# A minibinder against a Nitrospirota gamma-glutamylcyclotransferase family protein

The surface covered by the binder, on a gamma-glutamylcyclotransferase family protein from Nitrospirota, consisted of two helical segments and their adjoining loops. It offered a nonpolar patch bordered by polar and charged side chains.

Target sequence: MHNLFIHGTLRRGCSNNNLLSGADFIGSAETAEDYALFMVDKKPLITKRPVSKIKGDVYSITEEMMTMVDRLKGNPRINKREVVSVKLEDGKTIEAWLYFHIHPLRNSVLIESGDYTEKKA

Starting binder, 63 residues: SARERALVRAFLNGSGDLPREARLLRRRLVRVSRAMRGKMTDEQARELRAGFVAELLERAARQ

The target's Leu19 and Met68 lay in that patch, with Asn16, Asn18, Glu64, Thr67, Arg71 and Arg77 around them. The binder met them with its second and third helices and the connecting loop. Each mutant was made from the best design so far, called the baseline, and compared with it. All structures and binding effects were computed estimates, which only experiments could confirm.

## The polar rim

Mutating binder glutamate 55 to glutamine left predicted binding essentially as it was. Glu55, in the third helix, had formed a salt bridge with target Arg71, and Gln55 made a hydrogen bond instead, while binder Glu58 stopped resting against target Arg77. A neutral polar partner apparently served Arg71 about as well, but the mutation was not kept.

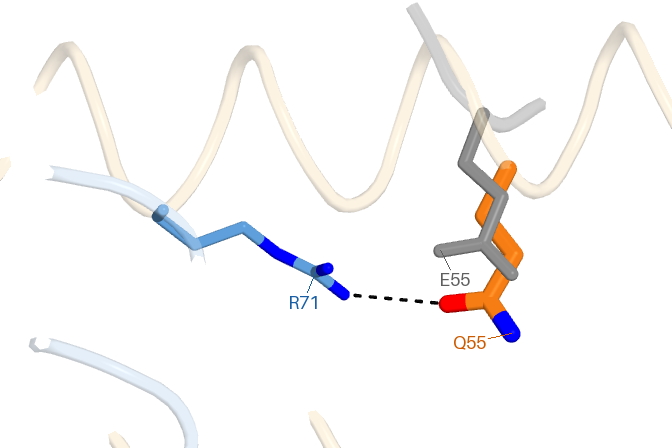
Glutamate 55 (gray) to glutamine (orange), with target Arg71 (blue). Throughout, dashed lines are the polar contacts of just the one model drawn; the text follows the consensus of the predictions, so the two can differ.

Changing binder lysine 39 to glutamate destabilized the modelled complex. Lys39, in the connecting loop, had lain against target Ser21 and hydrogen bonded to its backbone, while its own backbone bonded to target Asn18. The mutant could not be placed reliably on the target, perhaps because a shorter, acidic side chain cannot donate lysine's hydrogen bond. Lys39 stayed.

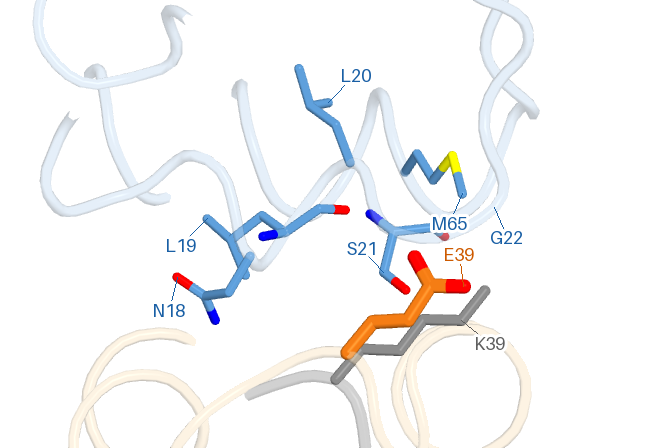
Lysine 39 to glutamate, laid onto the earlier pose, near target Asn18, Leu19 and Ser21.

## The nonpolar center

Relative to the baseline, binder leucine 48 to glutamate made the predicted interaction weaker. Leu48, in the third helix, had rested on target Met68, and no dependable binding arrangement emerged for the mutant. The likely cost was burying a charge against a nonpolar side chain, and the mutation was dropped.

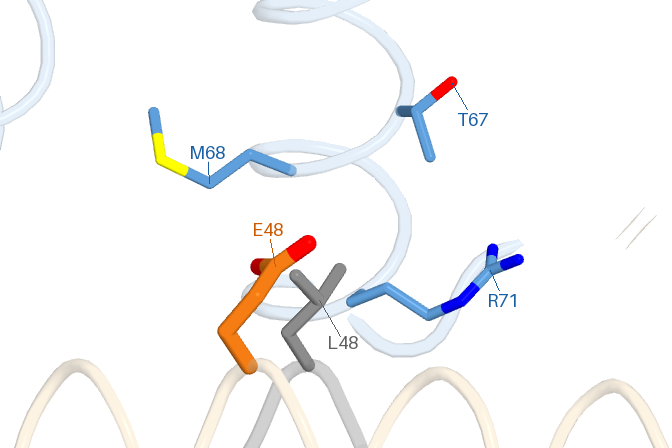
Leucine 48 to glutamate, with target Thr67, Met68 and Arg71.

With binder leucine 48 changed to phenylalanine, computed affinity decreased. Leucine's contact with target Met68 again gave way to an uncertain placement. Since phenylalanine is also nonpolar, size and shape probably mattered as well. The starting design remained the baseline.

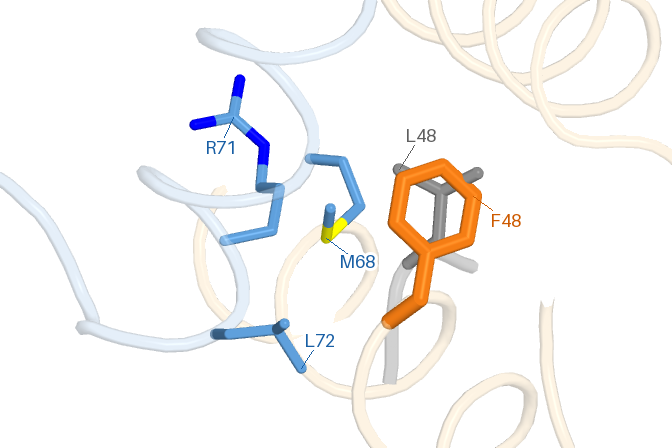
Leucine 48 to phenylalanine, with target Met68, Arg71 and Leu72.

Binder valine 32 to leucine was highly favorable for predicted binding. Val32, in the second helix, had touched target Glu64 and Thr67, and the longer leucine also reached Met68. Binder Met40, Leu48 and Glu55 gained packing against target Leu19, Leu72 and Arg71, respectively, while binder Ala35 and Met36 lost contact with target Glu64 and Met65. Binder Arg28 also no longer sat near the like charge of target Arg71. The gain may have come from this wider resettling, and the mutant became the baseline.

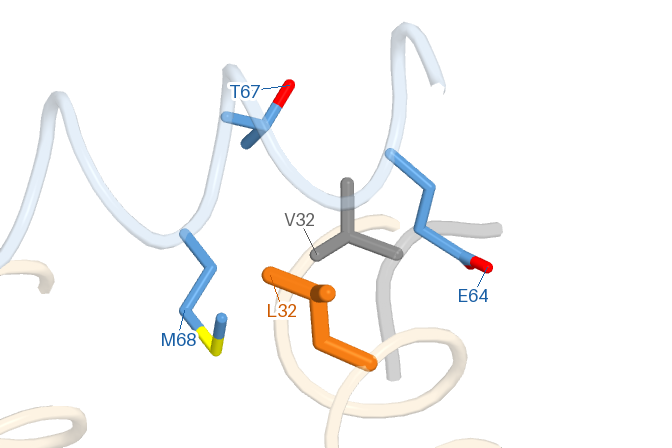
Valine 32 to leucine, with target Glu64, Thr67 and Met68.

## Around the target's arginines

Together, binder glutamate 4 to arginine and arginine 28 to glutamate seemed to do little to predicted binding. Position 4, in the first helix, had no persistent target contact in either form. Arg28, in the second helix, had hydrogen bonded to target Thr67, whereas Glu28 only grazed Thr67 and Arg71. Binder Glu55 also lost a salt bridge to target Arg77. These bonds appeared dispensable here, and neither mutation was kept.

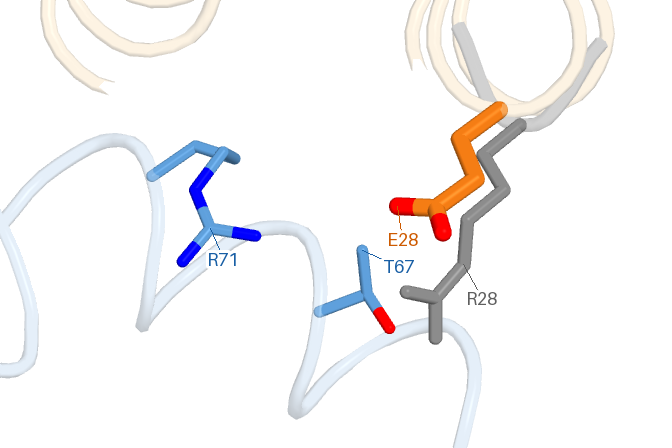
Arginine 28 to glutamate, with target Thr67 and Arg71.

Mutating binder glutamate 58 to glutamine left modelled binding much as it was. This third-helix residue still leaned on target Arg77, but both it and binder Glu55 lost their salt bridges to that arginine. Surface ion pairs compete with water, which may explain their small contribution. The baseline was retained.

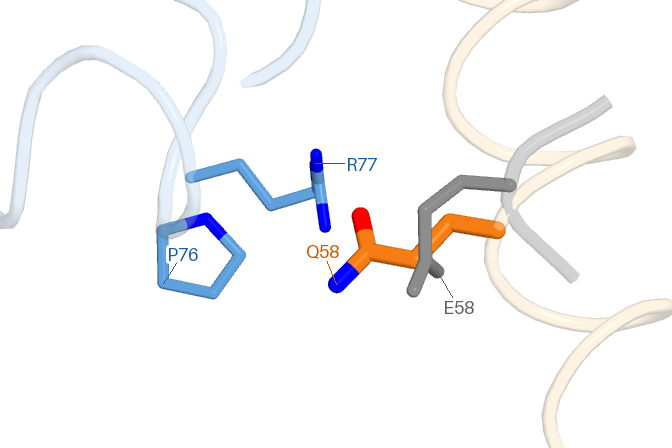
Glutamate 58 to glutamine, with target Pro76 and Arg77.

## The center and the outlying first helix

Changing binder leucine 32 to asparagine greatly destabilized the predicted complex. Leu32 had fitted against target Glu64, Thr67 and Met68, and the mutant had no well-defined docking position. Asparagine is close to leucine in size, so its polarity was the probable fault: an amide is costly to bury without hydrogen bond partners. The mutation was discarded.

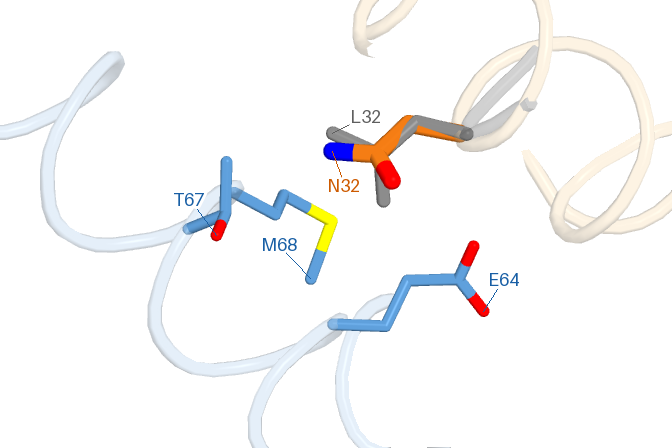
Leucine 32 to asparagine, laid onto the earlier pose, with target Glu64, Thr67 and Met68.

Relative to the baseline, binder asparagine 13 to aspartate made the computed interaction neither stronger nor weaker. Neither side chain engaged the target steadily from the first helix. Binder Arg31 exchanged its salt bridge with target Glu64 for simple packing, at no evident cost. Asn13 stayed.

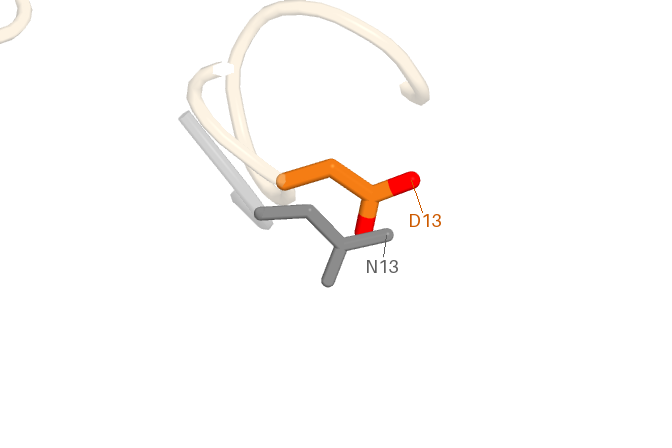
Asparagine 13 to aspartate, with no target residue near enough to draw.

## The target's loop and adjoining helix

With binder alanine 54 changed to arginine and glutamate 58 to histidine, predicted affinity increased. Ala54 had made no lasting contact, but Arg54 reached from the third helix to hydrogen bond with the backbone of target Arg71 and lie against Ile78. His58 stayed against target Arg77, with a hydrogen bond replacing the salt bridge, and binder Arg62 no longer lay near that like charge. This mutant alone could not separate the two mutations, and both entered the baseline.

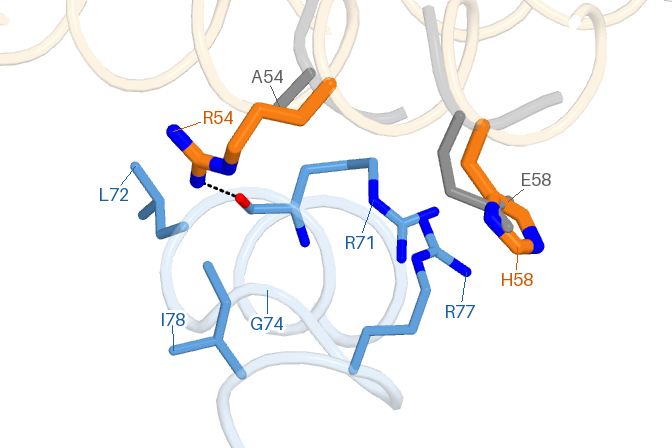
Alanine 54 to arginine and glutamate 58 to histidine, with target Arg71, Arg77 and Ile78.

Binder leucine 32 to valine was favorable for predicted binding. In this baseline Leu32 touched target Glu64 and Met68, whereas valine touched Thr67 as well. Binder Ala35 regained target Glu64, although binder Leu48 lost target Leu72 and binder Arg59 approached the like charge of target Arg77. The earlier preference had thus reversed, perhaps because the altered third helix seated the binder so that valine could now reach Met68. Val32 was carried forward.

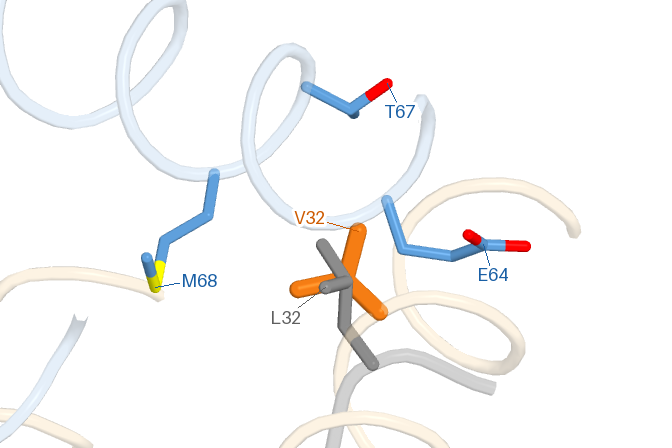
Leucine 32 to valine, with target Glu64, Thr67 and Met68.

## An outlying loop and the face of the third helix

The change of binder leucine 18 to isoleucine seemed to do nothing to computed binding. This loop position had no regular contact with the target before or after, and Leu18 was retained.

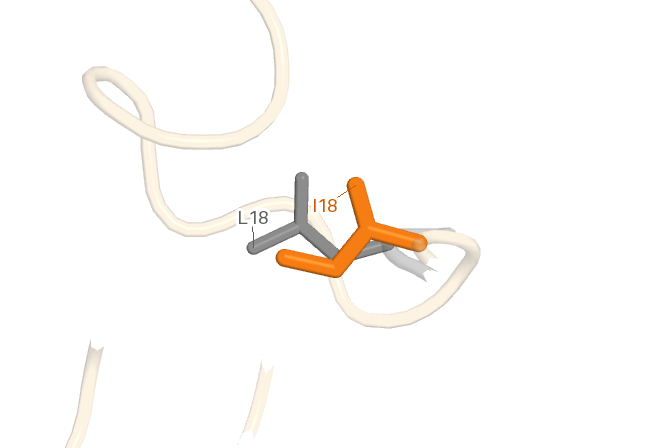
Leucine 18 to isoleucine, with no target residue near enough to draw.

Mutating binder leucine 48 to phenylalanine in this baseline reduced predicted binding. This time the ring settled on target Met68, as leucine had. Binder Met40 also gained contact with Met68, and binder Arg59 left the vicinity of target Arg77. These contacts did not explain the loss, but leucine had now been preferred in both backgrounds, and it stayed.

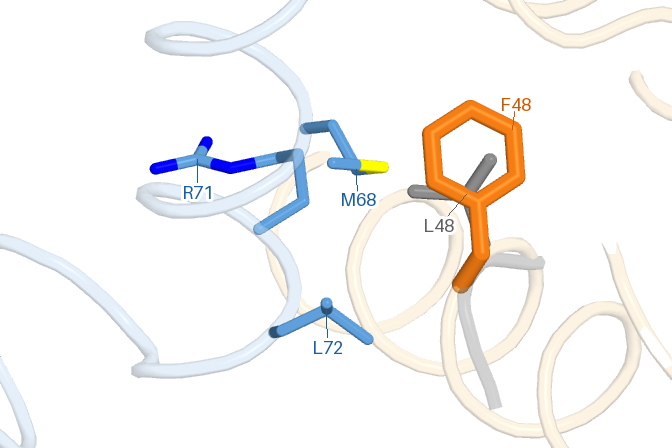
Leucine 48 to phenylalanine, with target Met68, Arg71 and Leu72.

Changing binder glutamate 55 to lysine severely destabilized the modelled complex. Glu55 had lain along target Arg71 and formed salt bridges with both Arg71 and Arg77, and the mutant could not be docked with any certainty. Because glutamine had been tolerated earlier, repulsion from the added positive charge was a likelier cause than the lost salt bridges alone. Glu55 was kept.

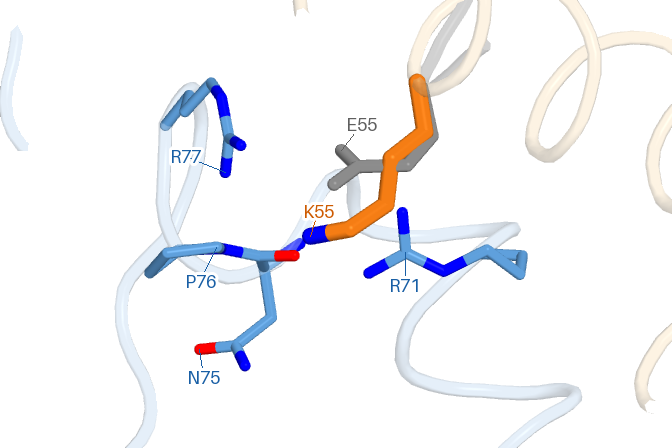
Glutamate 55 to lysine, laid onto the earlier pose, near target Arg71 and Arg77.

Relative to the baseline, binder histidine 58 to glutamate left the predicted interaction about as strong. Glu58 still rested against target Arg77, without histidine's hydrogen bond. His58 was retained, but this mutant differed from the start only by Arg54, suggesting that the arginine had supplied most of the paired mutations' benefit.

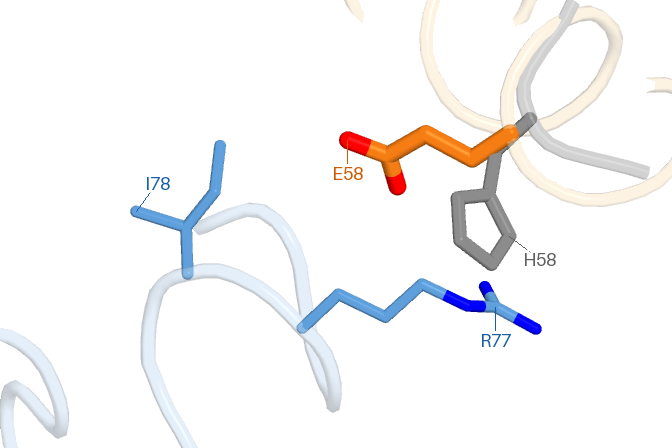
Histidine 58 to glutamate, with target Arg77 and Ile78.

With binder glycine 51 changed to arginine, expected affinity decreased sharply. Gly51, in the third helix, had just brushed target Arg71, and the mutant yielded no trustworthy bound structure. A long, positive side chain probably both crowded and repelled that arginine. The mutation was rejected.

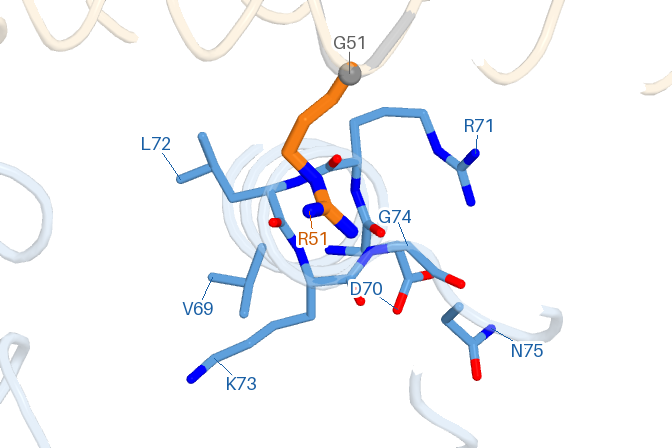
Glycine 51 to arginine, laid onto the earlier pose, near target Asp70, Arg71 and Leu72.

## The whole interface

The best design carried alanine 54 to arginine and glutamate 58 to histidine. Its interface was modelled with confidence, and it was predicted to bind far better than the start.

Final sequence: SARERALVRAFLNGSGDLPREARLLRRRLVRVSRAMRGKMTDEQARELRAGFVRELLHRAARQ

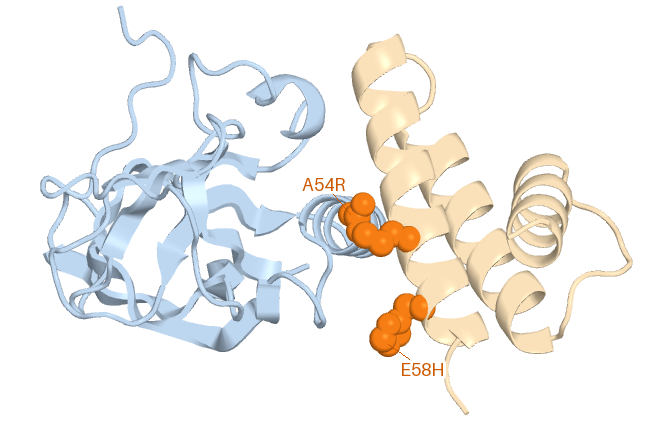
The final complex, with the target pale blue, the binder pale orange and side chains that differ from the start as orange spheres.

The predictions favored a nonpolar center, with binder Val32, Met36, Met40 and Leu48 covering target Leu19 and Met68. Position 48 preferred leucine to phenylalanine, while position 32 took valine or leucine depending on the rest of the design. At one edge, binder Lys39 and Gln44 hydrogen bonded to the target's asparagines. At the other, binder Phe52 rested on target Arg71, although neither Gln44, Phe52 nor the methionines were varied.

Around target Arg71, Arg77 and Ile78, the predictions favored arginine at binder position 54, glutamate or glutamine at 55, and glycine over arginine at 51, while 58 accepted several polar side chains. They argued against polar or charged residues at 32 and 48, an acid at 39, and positive charge at 51 or 55.